The target was a HicB family protein from a Bifidobacterium toxin-antitoxin system, possibly a single domain of it: MKTYQVIVRPGEKYWILEIPGIGFTQARTTAEIESMARDLITVMTQDADFALTVETKLPQSVQEHLDEARRLRKEEAECRSNAARETRAAAQELHGMGLALQQIGDILGVSRQRAHQLVNA

The starting design was a minibinder of 87 residues: SEIEEKLLEILKGIEKDPKETAKKLAKLILKVDDLDTLIFMLKKLKEKFRKVDDDRVQNRIIMGQSAVNFMLNEYAKKHGVDVSPYQ

Modelled complex:
Amino acid sequence: MKTYQVIVRPGEKYWILEIPGIGFTQARTTAEIESMARDLITVMTQDADFALTVETKLPQSVQEHLDEARRLRKEEAECRSNAARETRAAAQELHGMGLALQQIGDILGVSRQRAHQLVNA
Amino acid sequence: SEIEEKLLEILKGIEKDPKETAKKLAKLILKVDDLDTLIFMLKKLKEKFRKVDDDRVQNRIIMGQSAVNFMLNEYAKKHGVDVSPYQ
Repeated sequence: MKTYQVIVRPGEKYWILEIPGIGFTQARTTAEIESMARDLITVMTQDADFALTVETKLPQSVQEHLDEARRLRKEEAECRSNAARETRAAAQELHGMGLALQQIGDILGVSRQRAHQLVNA
Repeated sequence: SEIEEKLLEILKGIEKDPKETAKKLAKLILKVDDLDTLIFMLKKLKEKFRKVDDDRVQNRIIMGQSAVNFMLNEYAKKHGVDVSPYQ
């Protein structure tokens, strides 16, 4: 089974699709990229049994901004996970000291039900 | 010419059935090895593109243009000529 590369670049109004060795086409939306690429390949080769690899090529400065945003979102998720872990540890220590679930909830700023969940995690 | 008349006849269906018409266009175009005919075909496909407002039809006409440009590039390789002025 042959695999074709689809190189996707932003154009003025449309996504520009380049398929090396085959040709070019365009797609109005990202949802149409695969279908338009498959149609061009089928038309040019008379073969319907193939795979695609799709790669978007953006200007380097744009790609750098997107990479940094992804990195920052990963850090945000890690910070959120760490804070939850610390909150759970605090709930468990307070429980070990003998505090009631309502007292634990009041200290942590959560409901009694949430404090119960944290102590039993 | 007969091939040129065939192109124009096939193009009549581009608005009613764009996907099937693009297949027929490519089938015809990929058999052409004559430079003047390829230039005519590209000209007519560009003219039709300009007259159509529907993006989905326009994108299928582009597939025909892609086939012509492929054949122009093959002509250039075979005859050692520069076809970029026609593209």

The site combined a target strand, Ile22 to Gln26, with a helical surface carrying Met36, Asp39, Leu40, Val43 and Met44, flanked by the loop residues Tyr14, Arg28 and Gln46. The binder's fourth helix lay against both strand and helix, while its second helix met only the helical side. Nothing was tested in an assay, so all structures and effects on binding are a model's predictions. Each step made one or more swaps in the template, meaning the best design so far, and was judged against it.

The first step was I62M, in the binder's fourth helix, where isoleucine rested against the target's Gln26. The variant was predicted to bind far better and became the template. Met62 reached along the target strand to Phe24 and Thr25 as well, and the binder's Gln58 gained a hydrogen bond to target Gln26. Methionine is longer than isoleucine and unbranched, which probably let it cover more of the strand.

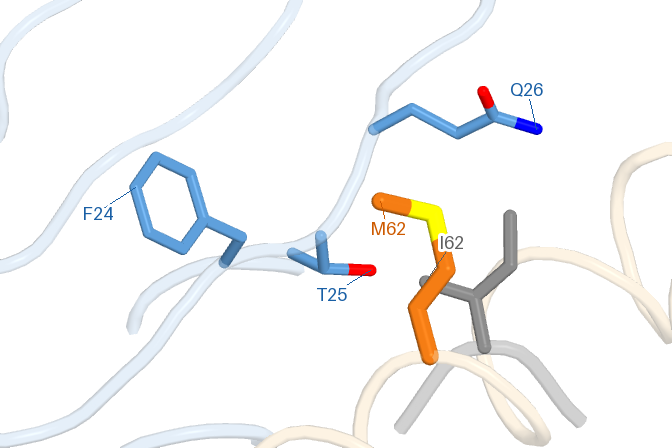
I62M, with the old side chain in gray, the new one in orange, and target Phe24, Thr25 and Gln26 in blue. These views use one predicted model apiece and draw its polar contacts as dashes; some don't hold up in repeat predictions, and the text doesn't count them.

Next came L30I+M62H. Leu30, in the binder's second helix, touched target Met44, while Met62 lay along the strand. The pair scored far below the template. The binder could not be placed reliably, leaving no new contacts to interpret. A rigid, polar histidine may be a poor substitute for methionine, but either swap could have been responsible.

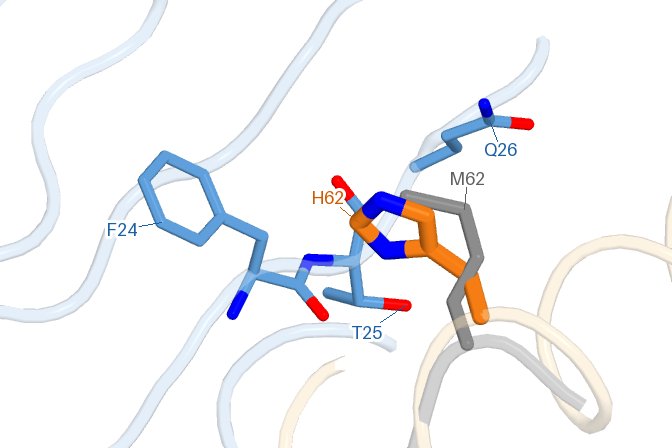
M62H beside target Phe24, Thr25 and Gln26.

N59K+S66L changed two polar residues of the fourth helix. Asn59 hydrogen-bonded to target Thr25 and Gln26 and touched Met36; Ser66 sat against target Gly23 and hydrogen-bonded to the backbone of Phe24. The modelled interaction got much weaker, with no dependable arrangement of the complex. Leucine lacks serine's hydroxyl, and either larger side chain might have crowded the strand.

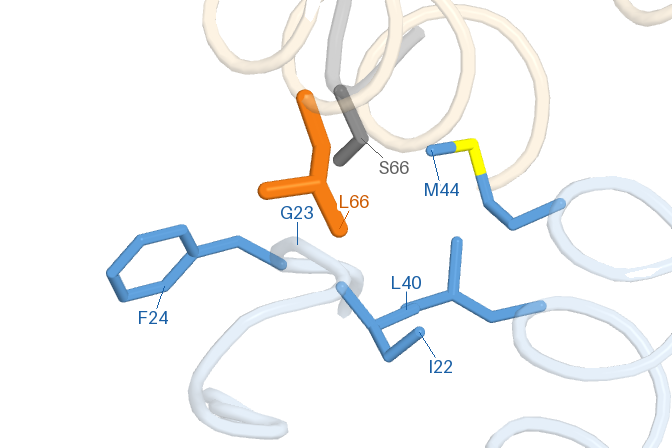
S66L laid onto the template's pose, near target Gly23, Phe24, Leu40 and Met44.

L30Y, on its own, replaced the leucine that touched target Met44. This variant was predicted to bind far worse, and its position on the target was uncertain. There were no contacts to explain the loss, though the bulky ring may have fitted badly against the target or among the binder's own helices.

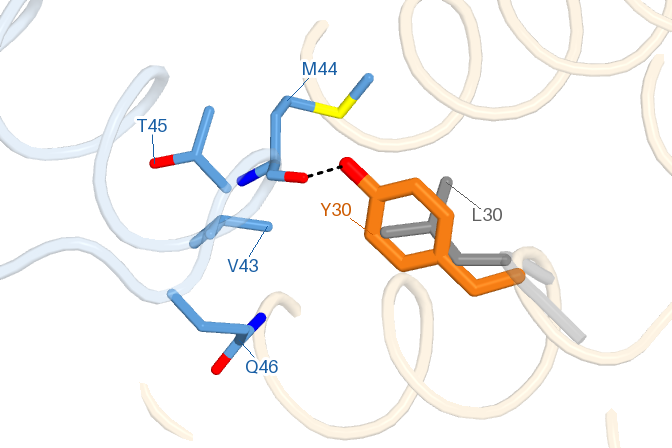
L30Y with target Val43, Met44, Thr45 and Gln46.

M62V+M63Q replaced neighbouring binder methionines. Met62 covered the target strand, and Met63 lay against Asp39, Leu40 and Val43 of the target helix. The result scored far below the template and yielded no trustworthy complex. Shortening one side chain while making the other polar plausibly removed too much nonpolar packing.

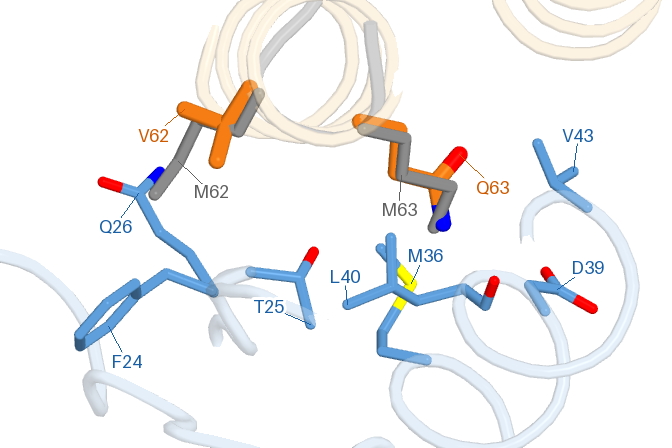
M62V+M63Q with target Phe24 to Gln26, Asp39, Leu40 and Val43.

N59L+S66T returned to the asparagine and serine that hydrogen-bonded to the target strand. Predicted binding got worse. Leu59 touched target Gln26, Arg28 and Met36 without the former hydrogen bonds, while Thr66 kept the bond to Phe24 and added contact with Leu40. The binder's Met62 lost target Phe24, and its Arg56 came close to the similarly charged target Arg28. The helix may have settled less favorably, though neither swap was isolated.

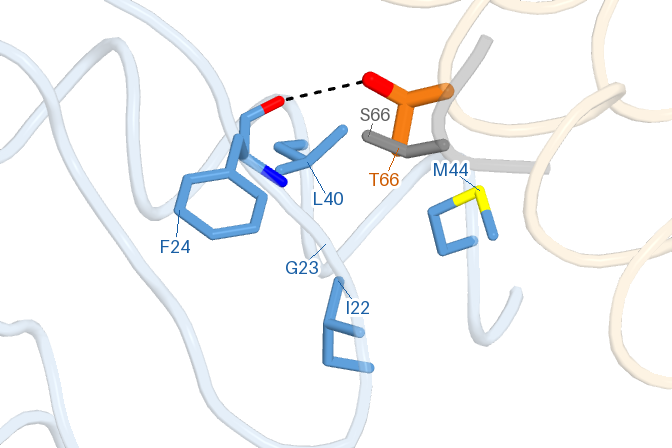
S66T among target Ile22, Gly23, Phe24, Leu40 and Met44.

R60Y+M62L altered the binder's Arg60, which touched target Met36 and formed a salt bridge with Asp39, together with the methionine on the strand. The modelled interaction weakened. Tyr60 kept both neighbours, with a hydrogen bond replacing the salt bridge, whereas Leu62 reached target Thr25 and Gln26 but missed Phe24. Leucine's shorter reach was one possible cause, although the tyrosine's share could not be separated.

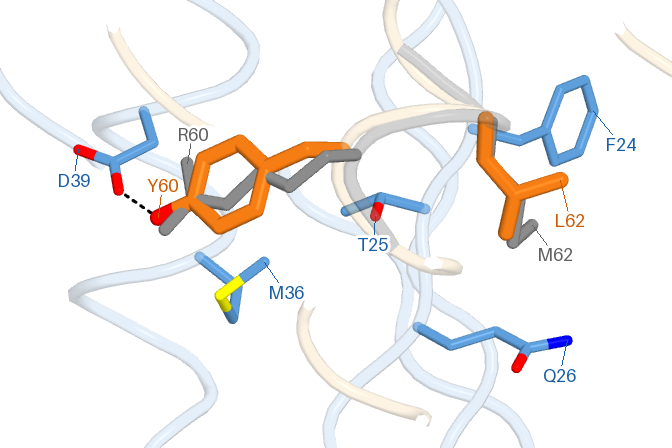
R60Y+M62L with target Phe24 to Gln26, Met36 and Asp39.

M62T changed only the methionine spanning target Phe24 to Gln26. It scored far below the template. Thr62 hydrogen-bonded to target Thr25 and still touched Gln26, but it lost Phe24, and the bond from the binder's Gln58 disappeared. A new hydrogen bond need not be a net gain, since polar groups give up water to form it, and here it apparently could not repay the lost packing.

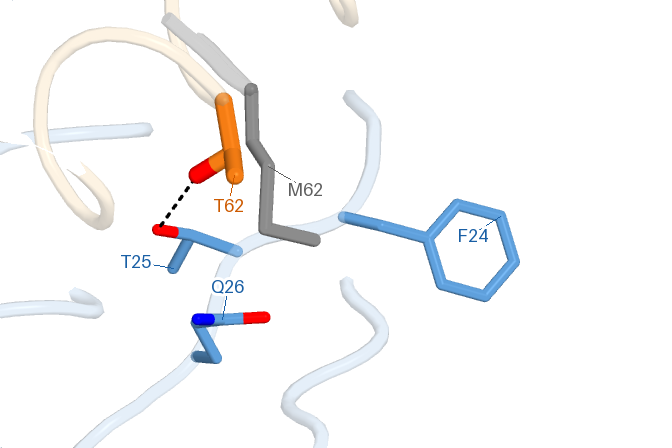
M62T next to target Phe24, Thr25 and Gln26.

N59G removed the binder side chain that hydrogen-bonded to target Gln26 and leaned on Met36. The variant was predicted to bind better and was carried forward. Gly59 retained the backbone hydrogen bond to target Thr25. The binder's Asp55 gained a backbone hydrogen bond to Gln26, and its Met63 now touched Thr25. Glycine usually destabilizes a helix, but here it may have allowed a closer approach to the strand, which would also fit the losses in the lysine and leucine variants.

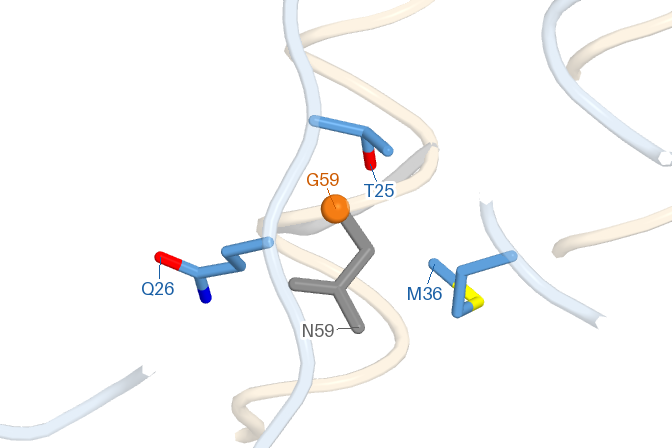
N59G with target Thr25, Gln26 and Met36.

M62T+S66I acted on the binder's Met62, spread along the strand, and Ser66, beside target Gly23 and Phe24. The modelled interaction became much weaker, and no reliable placement emerged. Threonine at position 62 had already been costly alone, so this step said little about isoleucine, beyond its being unable to make serine's side-chain hydrogen bond.

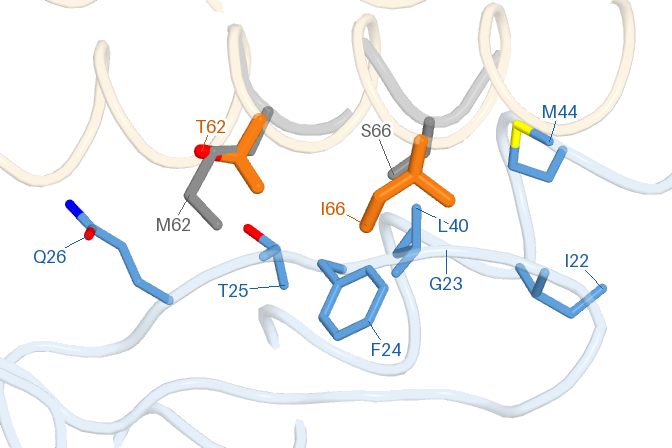
M62T+S66I laid onto the template's pose, with target Ile22 to Gln26, Leu40 and Met44.

D55P+R60Y followed. The binder's Asp55 touched target Tyr14 and formed a salt bridge with Arg28, but also lay near the negatively charged Glu32; its Arg60 paired with target Asp39 and touched Met36. The variant scored above the template and replaced it. Pro55 kept the Tyr14 and Arg28 contacts and the backbone bond to Gln26, while Tyr60 lay against Met36 and hydrogen-bonded to Asp39. Proline removed the repulsion from Glu32 and may have steadied the start of the helix. Tyrosine had now appeared in both a loss and a gain, and neither swap could be credited alone.

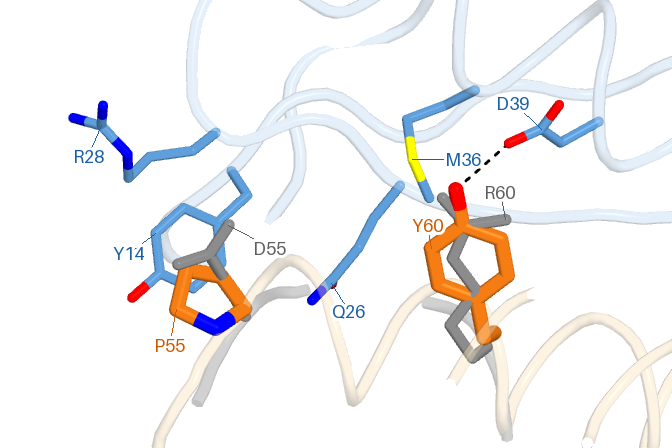
D55P+R60Y with target Tyr14, Gln26, Arg28, Met36 and Asp39.

L30G+S66L replaced the binder's Leu30, by now only grazing target Met44, and the serine bonded to target Phe24. It was predicted to bind far worse, with no credible docked structure. Leucine at 66 had featured in a large loss before, suggesting crowding, but glycine at 30 could also have loosened the binder's second helix.

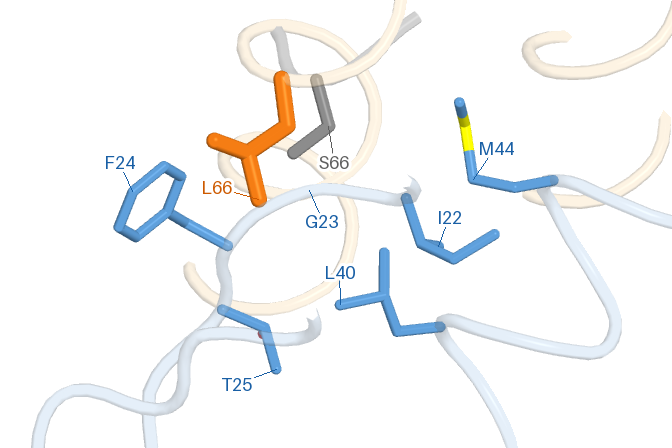
S66L superimposed on the template's pose, with target Ile22 to Thr25, Leu40 and Met44.

K19R+K27L changed two lysines of the second helix. Lys19 formed a salt bridge with target Asp39, and Lys27 just brushed target Gln46. Predicted binding stayed about the same, so the template was kept. Arg19 preserved the salt bridge and Leu27 settled against Gln46. Either positive side chain seemed to serve at 19, and the added loop contact brought no evident benefit.

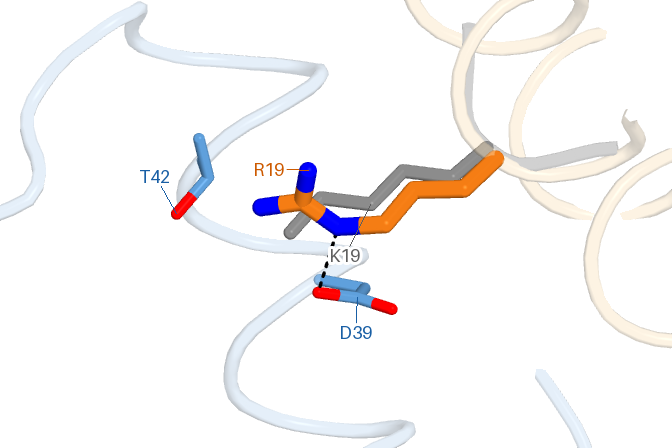
K19R near target Asp39 and Thr42.

M63I swapped the methionine lying against target Thr25, Asp39, Leu40 and Val43. It scored about level with the template and was not adopted. Ile63 gave up Thr25 but held the contacts on the target helix, suggesting that nonpolar bulk mattered more here than exact shape.

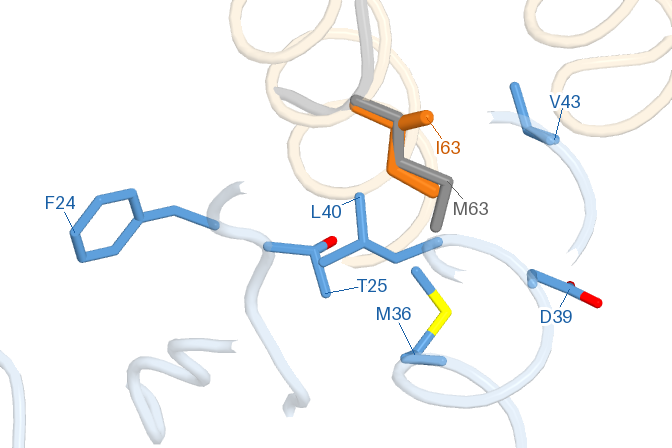
M63I with target Thr25, Asp39, Leu40 and Val43.

A22L enlarged a second-helix alanine that touched target Val43. The modelled interaction was essentially unchanged, and alanine stayed. Leu22 also touched only Val43, while the binder's Met63 traded target Val43 for Met36 and its Ala67 lost Met44. The extra bulk seemed to redistribute packing without improving it.

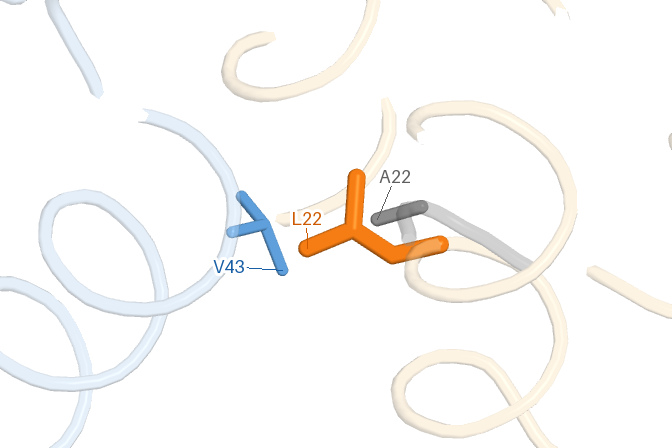
A22L beside target Val43.

F70R put a charged side chain in place of the fourth-helix phenylalanine resting on target Met44. The variant was predicted to bind about as well, leaving the template in place. Arg70 only skimmed target Gly21, Ile22 and Met44, and the binder's Ser66 picked up contact with Met44. This position probably lay at the rim, where a charge could remain in water.

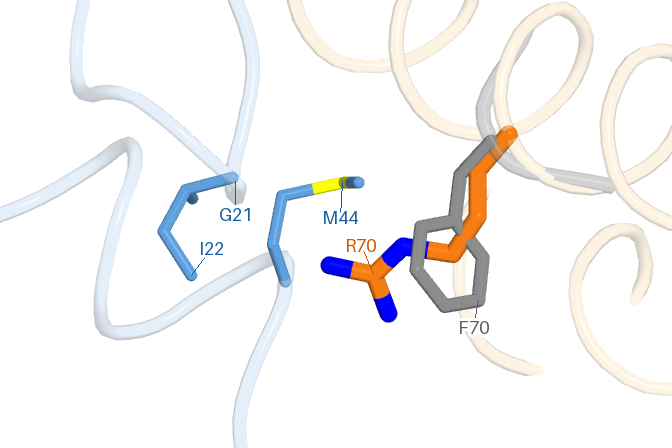
F70R with target Gly21, Ile22 and Met44.

M62V+M63Q was then tried on the current template, where Met62 covered the target strand and Met63 bridged Thr25 and the target helix. It scored below the template, less severely than the same pair had earlier. Val62 touched target Phe24 and Thr25 but not Gln26, which also lost its hydrogen bonds to the binder's Pro55 and Gln58. Gln63 hydrogen-bonded to target Thr25 and the backbone of Met36 but left Val43. The intervening swaps may have made the interface more tolerant, yet the new polar bonds apparently did not offset the losses.

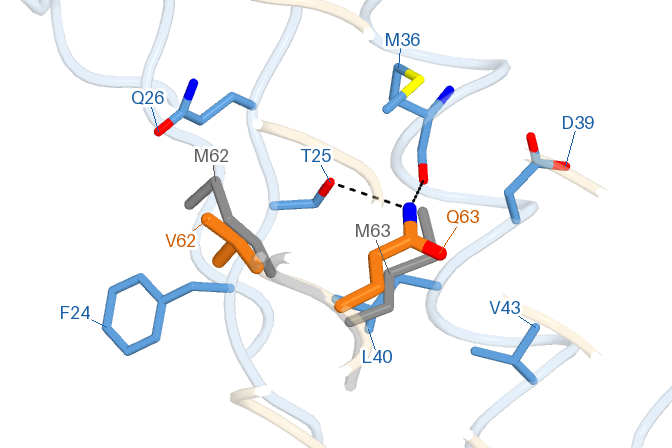
M62V+M63Q among target Phe24 to Gln26, Met36, Asp39, Leu40 and Val43.

The best design of the series carried D55P+N59G+R60Y+I62M and was predicted to bind far better than the start: SEIEEKLLEILKGIEKDPKETAKKLAKLILKVDDLDTLIFMLKKLKEKFRKVDDPRVQGYIMMGQSAVNFMLNEYAKKHGVDVSPYQ

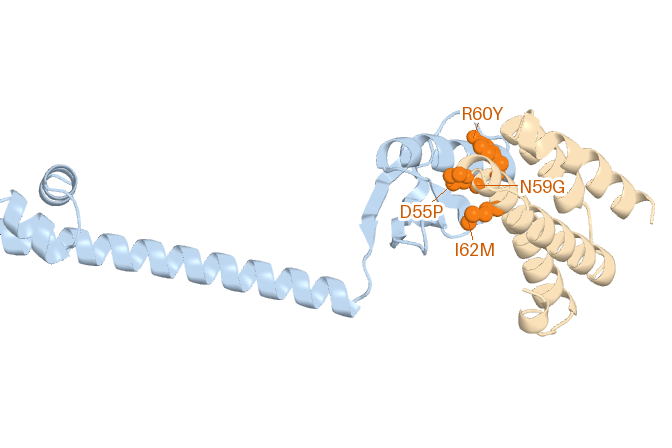
The whole final complex, with the target in pale blue, the binder in pale orange and the side chains that differ from the start as orange spheres.

Against this target, the predictions favor a fourth helix held close to the strand from Gly23 to Gln26. The clearest preferences, each shown by a single swap, are a long, flexible, nonpolar methionine at binder position 62 and glycine at 59. Proline at 55, against target Tyr14 and Arg28, and tyrosine at 60, against target Met36 and Asp39, are favored as a pair. A small serine at 66, bonded to the target's Phe24 backbone, looks safest, although it was never changed alone.

Facing the target helix, the predictions leave more freedom. Binder position 63 accepts methionine or isoleucine against target Leu40 and Val43, and position 19 accepts lysine or arginine opposite target Asp39. Leucine at 22 and arginine at 70 make little difference. The predictions argue against shorter or polar residues at 62, probably against bulk at 59 and 66, and against disturbing the binder's Leu30, since every variant that changed it scored far lower, even when it hardly reached the target.